# Fitting a nanobody to a RES domain-containing protein

The surface this nanobody covers is a patchwork of helix, strand and loop, mixing charged side chains with aliphatic and aromatic ones. It belongs to a RES domain-containing protein from Balneolaceae. All structures and binding changes here are computed, not measured.

Target: MEVFRITKSSYSRDLNGEGARRHGGRWNAVGTPMLYTSEHESLAALEVLAHISLASAPDDLALVAIHIPNPGKPRIIRPEQLPDHWRSYPASDELAEMGTQWIQSQDSLLLKVPSVLIPSEWNILINPGHPDFDTIDIREVRPFQFDDRLRN

Starting nanobody: QVQLQESGGGLVQAGSSLRLACAATGSTVSPSNMGWYRQAPGKQRGMVAIILGDLFINYADSVKGRFTISRDNAKNTVYLQMNSLKPEDTATYYCHAAIDELEGDYWETEHYWGQGTQVTVSS

Folding the sequences together gives this model.
């Protein structure tokens, strides 16, 4: 199984979920490490576009392909299991509590969650504290840049 | 330090239109996200409409087809065109802005709120 994330090139080898632990995220409380990835490269790119104007996109981005040899049975949260406001911005604390409880449970290596941007597609959350975490590896790191035709 | 200034609220009859505006000042970096929230007496603050980056727009179900959010990035200003207003739209409307920065491999977000502008819709 392969999953994807986009980072600054200098952080492309970091899989420890430390940024999420320090700052919190949609699916984790501050203090809880979590590795955020997307099922598709295109979805990873769209997630960046929700944070930036293309005119001001960073020029030091990298795409990271992560190989998961033993994904096990992922935990899945489907849209119908979520509160009605789950796509809100700023993110609801309820989602961060759900993801934090999943981390603490050690239930699975992976959690599949719907993308706020494309709810029929999946973001893949990885528990850095799970016993099988050390089996994942970086398959590829390459420079990433948005196509110039997207820049107006 | 970002400051948000709302304008355009008021008292109107049902079926009327209003246009809210919110300008963000005090930062050299344009907000990543801007939007509108509202709070009626005795209720929780809820999302009305948001723009994420340049491209992604979400509306609350209760306002779809009646309200339109837009943004002028050159002015760091977000607008809410409110058509076919109902008494249920009566609330204090708050502007929200966020500045996102990629801290290596994670997005750090700072959130900013306006003071609010009152919209009252009489029947």
């Amino acid at each position: 199984m392969e999953v994807f994330r986009i980072t600054k090139s200098s952080y492309s080898r970091d899989l420890n979920g430390e940024g999420a632990r320090r700052h919190g995220g949609r699916w984790n409380a501050v203090g809880t490490p979590m590795l955020y990835t997307s099922e598709h490269e295109s979805l990873a790119a769209l997630e960046v576009l929700a944070h930036i104007s293309l005119a001001s996109a960073p020029d030091d981005l990298a795409l990271v392909a992560i190989h998961i040899p033993n994904p096990g049975k992922p935990r899945i949260i489907r849209p119908e299991q979520l509160p009605d406001h789950w796509r809100s911005y700023p993110a609801s604390d309820e989602l961060a509590e759900m993801g934090t409880q999943w981390i603490q449970s050690q239930d699975s290596l992976l959690l599949k969650v719907p993308s706020v941007l494309i709810p029929s597609e999946w973001n893949i959350l990885i528990n850095p504290g799970h016993p099988d975490f050390d089996t994942i590896d970086i398959r590829e790191v390459r420079p990433f840049q948005f196509d110039d035709r997207l820049r107006n | 330090q970002v400051q948000l200034q709302e304008s355009g609220g008021g008292l109107v009859q049902a079926g009327s239109s209003l246009r809210l505006a919110c300008a963000a000042t005090g930062s050299t970096v344009s907000p990543s996200n801007m939007g509108w929230y509202r709070q009626a007496p005795g209720k929780q603050r809820g999302m009305v409409a948001i723009i994420l980056g340049d491209l992604f727009i979400n509306y609350a179900d209760s306002v779809k087809g009646r309200f339109t959010i837009s943004r002028d990035n050159a002015k760091n200003t977000v607008y809410l065109q409110m058509n076919s207003l109902k008494p249920e739209d009566t609330a204090t409307y708050y502007c929200h802005a966020a500045i996102d920065e990629l801290e290596g491999d994670y997005w750090e977000t700072e959130h900013y709120w306006g003071q609010g502008t009152q919209v009252t819709v009489s029947s």

Numbering runs sequentially along each chain, and residues are the binder's unless assigned to the target. Each design modifies the baseline, the best design so far.

## L102M and H111D

In CDR3, Leu102 touches target Lys8, and His111 rests against target Tyr89 and Pro90. Do these mutations improve complementarity?

Prediction: No, binding worsens, and the baseline stays. Met102 adds contact with target Thr7 and a backbone hydrogen bond to target Lys8, but Asp111 has no stable partner. Losing the histidine ring's packing probably outweighs those gains.

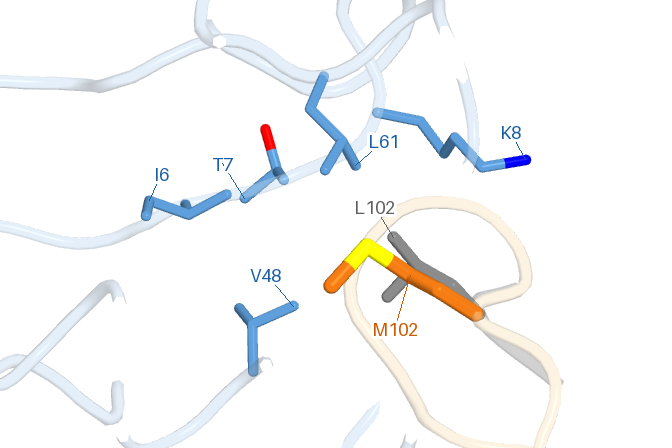
L102M beside target Thr7 and Lys8, with the old side chain gray, the new one orange and target residues blue. Each close-up shows one of several predicted models, with close polar atoms joined by dashes; the text follows the consensus of the predictions, so the two can differ.

## S32N and G53Q

Ser32 in CDR1 and Gly53 in CDR2 hydrogen-bond to the target backbone at His51 and Ala50, respectively. Would you expect larger amides to help engagement?

Prediction: No, they should hinder it greatly, and both are dropped. No reliable bound arrangement emerges. Either side chain might crowd this close approach to the target backbone.

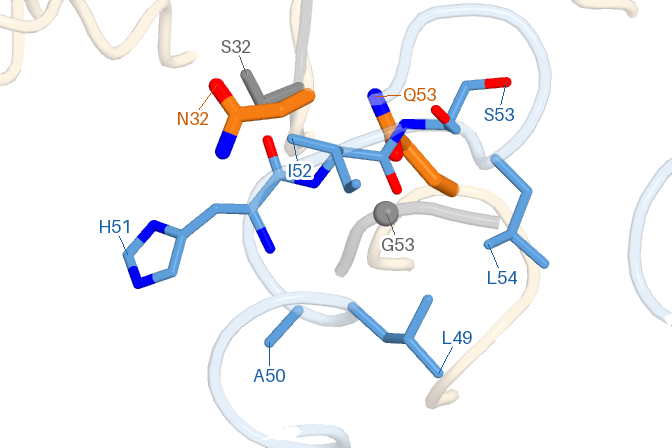
S32N and G53Q overlaid on the baseline pose, near target Ala50 and His51.

## D54E and D105E

Asp54 in CDR2 hydrogen-bonds to target Ser53 and Leu54, while Asp105 in CDR3 salt-bridges target Arg5. What does lengthening both acids do?

Prediction: It impairs binding, so the baseline stands. Glu54 lacks those hydrogen bonds. Glu105 keeps the salt bridge but loses a backbone bond to target Arg5 and nears target Asp14, which may repel it. Either mutation could be responsible.

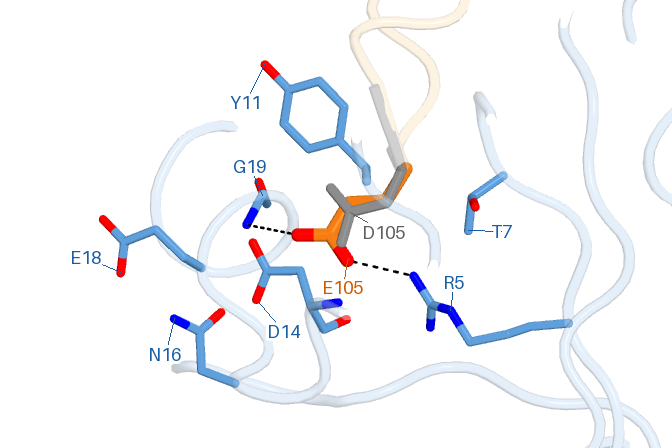
D105E among target Arg5, Tyr11 and Asp14.

## L52I

Leu52 in CDR2 lies against target Ala50 and Tyr89. Does its isomer reduce the binder's hold?

Prediction: Yes, the hold is reduced, and leucine stays. Ile52 loses target Tyr89, and hydrogen bonds from Ser32, Gly53 and Asp54 disappear. Branching nearer the backbone may displace the surrounding loops.

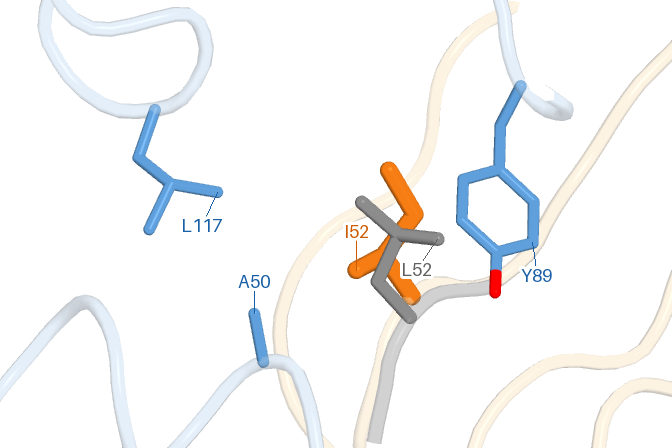
L52I near target Ala50 and Tyr89.

## L102I

Leu102 leans on target Lys8. Does isoleucine improve the fit here?

Prediction: No, binding is about the same, and the baseline remains. Ile102 keeps that contact. Gly53 and Gly104 lose backbone hydrogen bonds, perhaps offset by Glu103 reaching target His23 and Asp105 bonding to target Gly19.

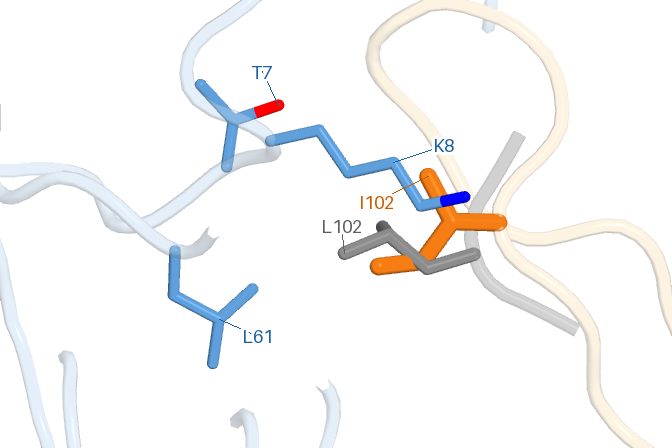
L102I beside target Thr7, Lys8 and Leu61.

## D54E and T109I

Asp54 bonds to target Ser53 and Leu54, while Thr109 in CDR3 only grazes target Tyr89. Should this pair help the binder engage?

Prediction: Yes, it should help, and both mutations enter the baseline. Glu54 keeps the bond to target Ser53 but not Leu54, and Ile109 merely brushes target His51 and Tyr89. These contacts do not explain the gain.

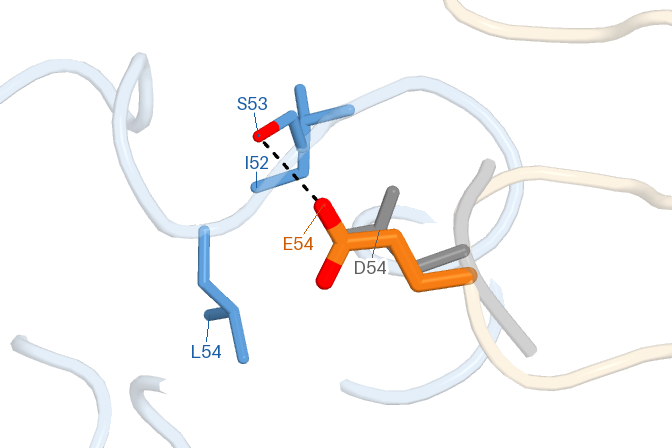
D54E alongside target Ile52, Ser53 and Leu54.

## E108R

Glu108 in CDR3 rests on target His23. What does reversing its charge do to binding?

Prediction: It leaves binding essentially unchanged and is not adopted. Arg108 makes no lasting contact, while Ile109 settles against target Tyr89. The lost contact appears minor or compensated.

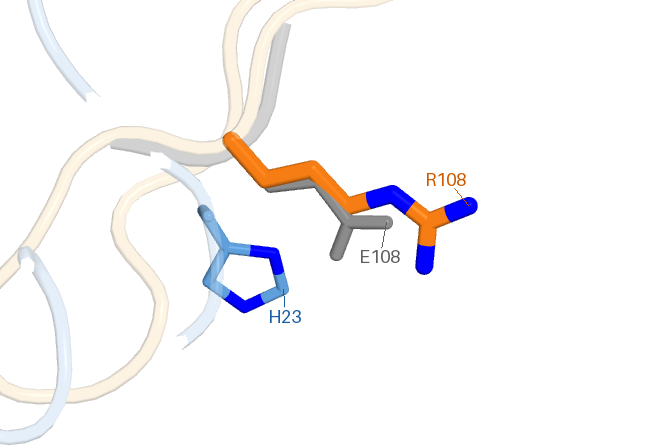
E108R near target His23.

## E54I and W107Q

Glu54 hydrogen-bonds to target Ser53, and Trp107 in CDR3 covers target Val48, His51 and Ile52. Do these mutations loosen the hold?

Prediction: Yes, severely, and neither is kept. The complex cannot be modelled with confidence. Removing a large ring from a mostly hydrophobic patch is a plausible cause, though isoleucine also lacks glutamate's hydrogen-bonding group.

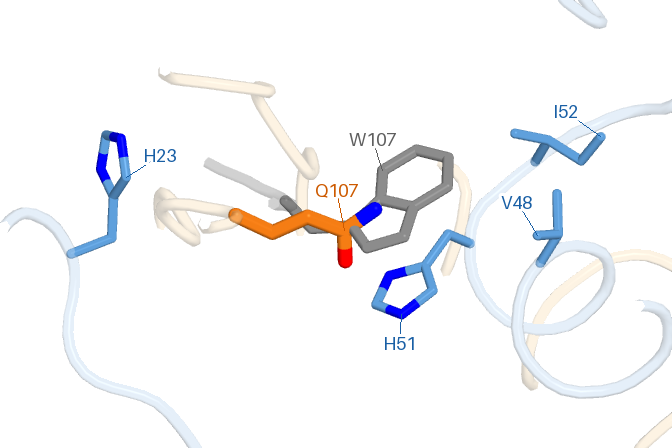
W107Q overlaid on the baseline pose, near target Val48, His51 and Ile52.

## D100S and Y106G

In CDR3, Asp100 hydrogen-bonds to target His51, and Tyr106 contacts target Gly19, Ala20 and Tyr36. Do smaller residues improve complementarity?

Prediction: Yes, binding improves, giving a new baseline. Ser100 touches target His51 without the bond, and Gly106 only skims the surface. Elsewhere, Ser32 meets target Ile52, framework Met47 meets target Ser88, and Asp105 bonds to the backbone of target Gly19. A slimmer, more flexible loop may seat better, though neither mutation is isolated.

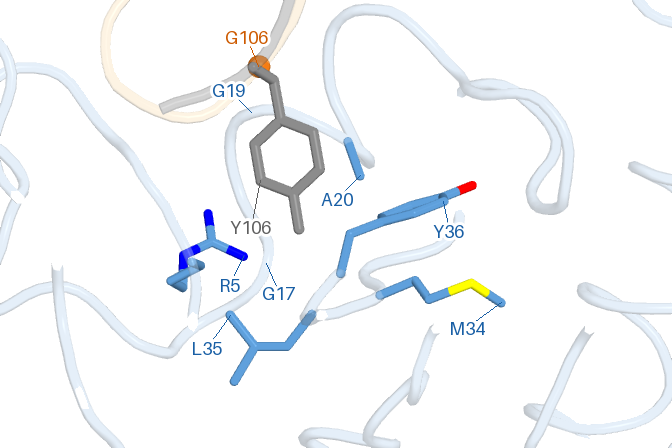
Y106G among target Gly19, Ala20 and Tyr36.

## S100N and L102D

Ser100 touches target His51, and Leu102 now lies along target Thr7 and Lys8. Would you expect these replacements to aid engagement?

Prediction: No, they should hinder it greatly, and the baseline stands. Without a dependable pose, the cause is uncertain. Aspartate may suit leucine's packing site poorly, or asparagine may crowd the loop.

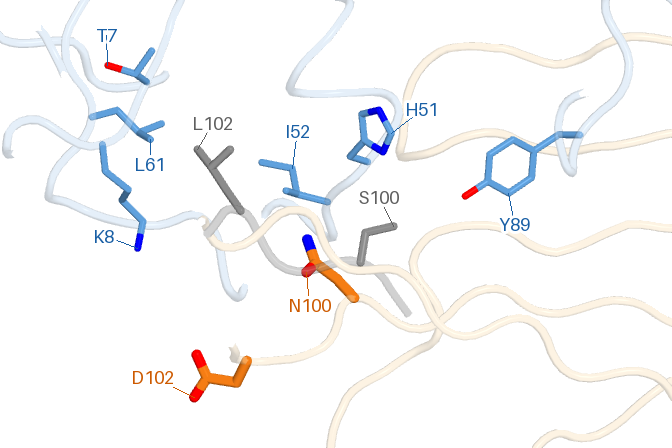
S100N and L102D overlaid on the baseline pose, near target Thr7, Lys8 and His51.

## L102M and I109T

Leu102 contacts target Thr7 and Lys8, while Ile109 scarcely reaches target His51 and Tyr89. How does this pair affect binding?

Prediction: Binding is about unchanged, and neither is carried forward. Met102 extends to target Val48 and Leu61, but Gly104 loses its backbone bond to target Lys8. Gains and losses may cancel.

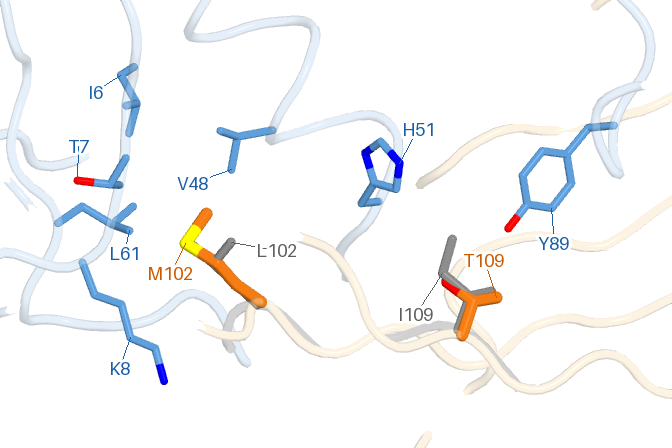
L102M and I109T with target Lys8, Val48, Leu61 and Tyr89.

## S100N and D105E

Ser100 sits against target His51. Asp105 pairs with target Arg5 and touches target Thr7 and Tyr11. Does enlarging both reduce the hold?

Prediction: Yes, sharply, so both are discarded. Asn100 bonds to the backbone of target His51. Glu105 keeps the salt bridge but trades its packing partners for target Gly17, and Met47 and Gly104 lose contacts. The new hydrogen bonds may come at the cost of loop fit. Both designs containing S100N fare badly, which implicates it without isolating it.

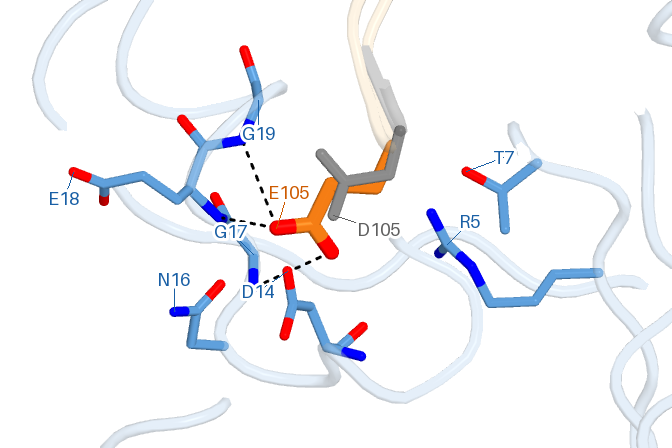
D105E near target Arg5, Gly17, Glu18 and Gly19.

## N58W and W107F

Asn58 in CDR2 grazes target Arg87, and Trp107 spans target Val48, His51 and Ile52. Do these aromatic replacements improve complementarity?

Prediction: No, binding worsens, and the baseline stays. Trp58 reaches target Val116 and Leu117, but Phe107 loses target Ile52. The smaller ring may cover too little, although Trp58 could also contribute.

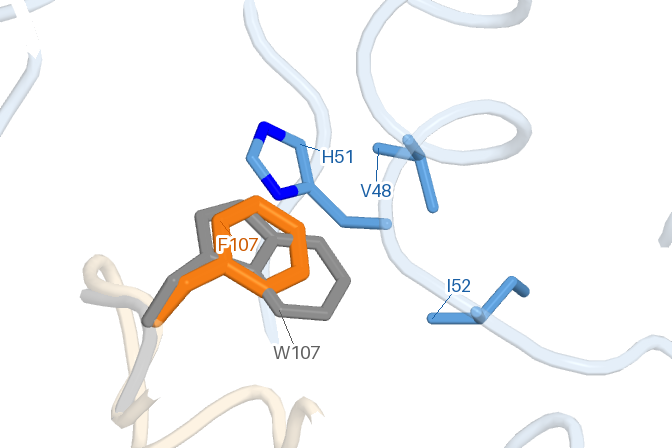
W107F beside target Val48, His51 and Ile52.

## N58I

Asn58 makes only glancing contact with target Arg87. Would you expect isoleucine to help engagement?

Prediction: Yes, it should help, and it joins the baseline. Ile58 lies against target Arg87, and Ile50 gains contact with target Tyr89. Arginine's hydrocarbon stem probably offers isoleucine a nonpolar surface.

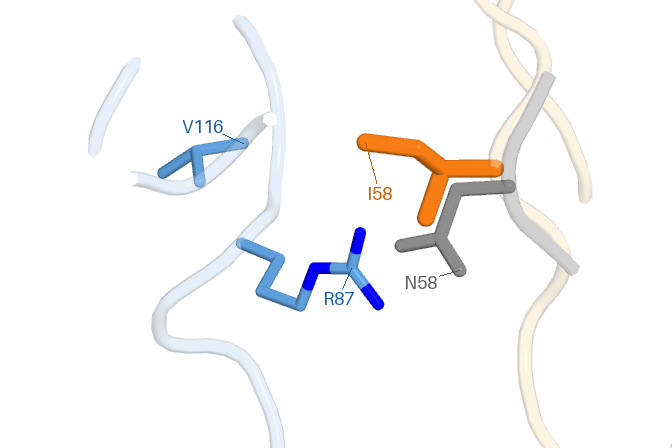
N58I near target Arg87 and Val116.

## I109T

Ile109 lightly brushes target His51 and Tyr89. What does restoring threonine do?

Prediction: It leaves binding about the same, so isoleucine stays. Thr109 just grazes target Tyr89. This suggests that the earlier gain owes more to D54E than to T109I, although the baseline has since changed.

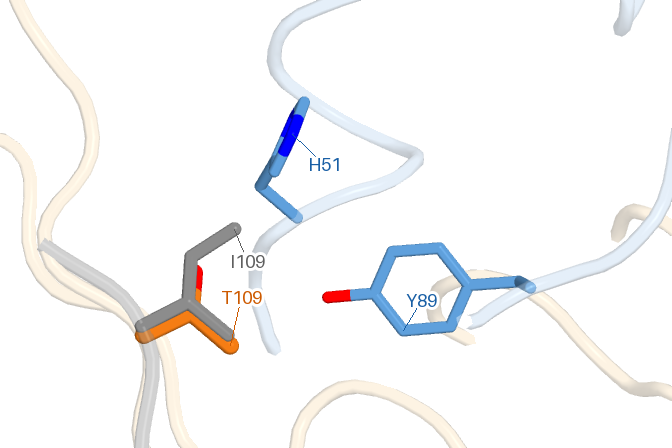
I109T beside target His51 and Tyr89.

## D105R

Asp105 salt-bridges target Arg5 and contacts target Thr7, Tyr11 and Gly19. Does a positive charge here weaken the hold?

Prediction: Yes, the hold is reduced, and aspartate remains. Arg105 pairs with target Asp14 instead but approaches target Arg22, while Glu103 and Gly104 lose hydrogen bonds. Repulsion and loop disturbance probably outweigh the new salt bridge.

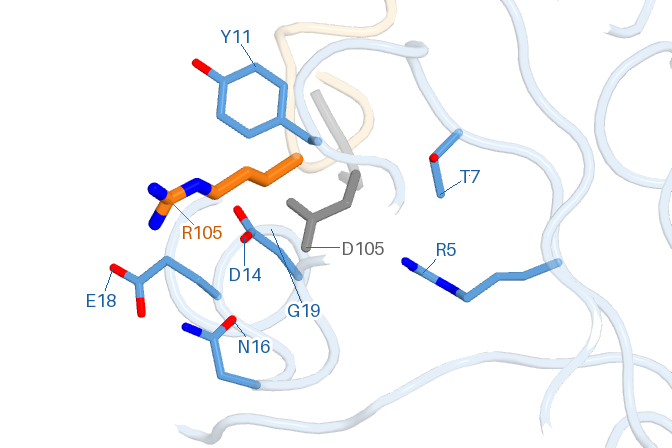
D105R among target Arg5, Tyr11 and Asp14.

## D54E, N58I, D100S, Y106G and T109I together

The best design carries these mutations. Its modelled interface is confident, and its predicted binding is far better than the starting nanobody's.

Final nanobody: QVQLQESGGGLVQAGSSLRLACAATGSTVSPSNMGWYRQAPGKQRGMVAIILGELFIIYADSVKGRFTISRDNAKNTVYLQMNSLKPEDTATYYCHAAISELEGDGWEIEHYWGQGTQVTVSS

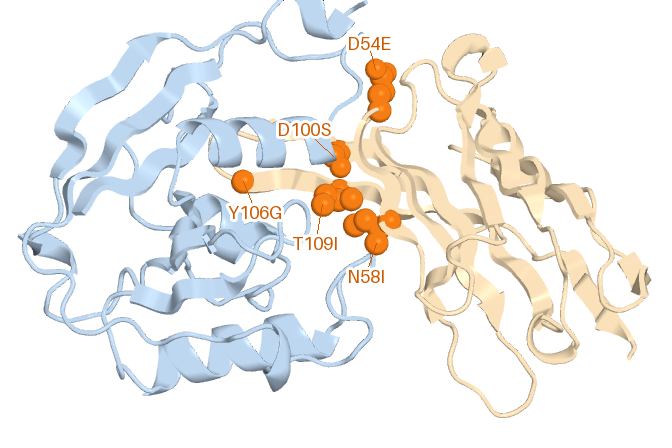
The final complex, with the target pale blue, the binder pale orange and mutated side chains as orange spheres.

## What this target wants

The predictions favor rings and nonpolar side chains around target Tyr89 and Pro90, including Tyr37, Leu52, His96, His111 and Trp113. They favor large aromatics, Phe56 and Trp107, over the target stretch from Leu46 to Ile52, and aliphatic Ile58 against target Arg87. Polar anchors include the short acid Asp105 at target Arg5, Glu54 at target Ser53, and backbone bonds from Gly53 and Gly104. Small residues at 100 and 106 work well together, while 102 accepts the nonpolar alternatives tried, and 108 and 109 appear tolerant.

The predictions disfavor isoleucine at 52 and arginine at 105. Less certainly, because the mutations come in pairs, they also argue against enlarging 32 or 53, placing asparagine at 100, introducing aspartate at 102 or 111, lengthening the acid at 105, and shrinking Trp107.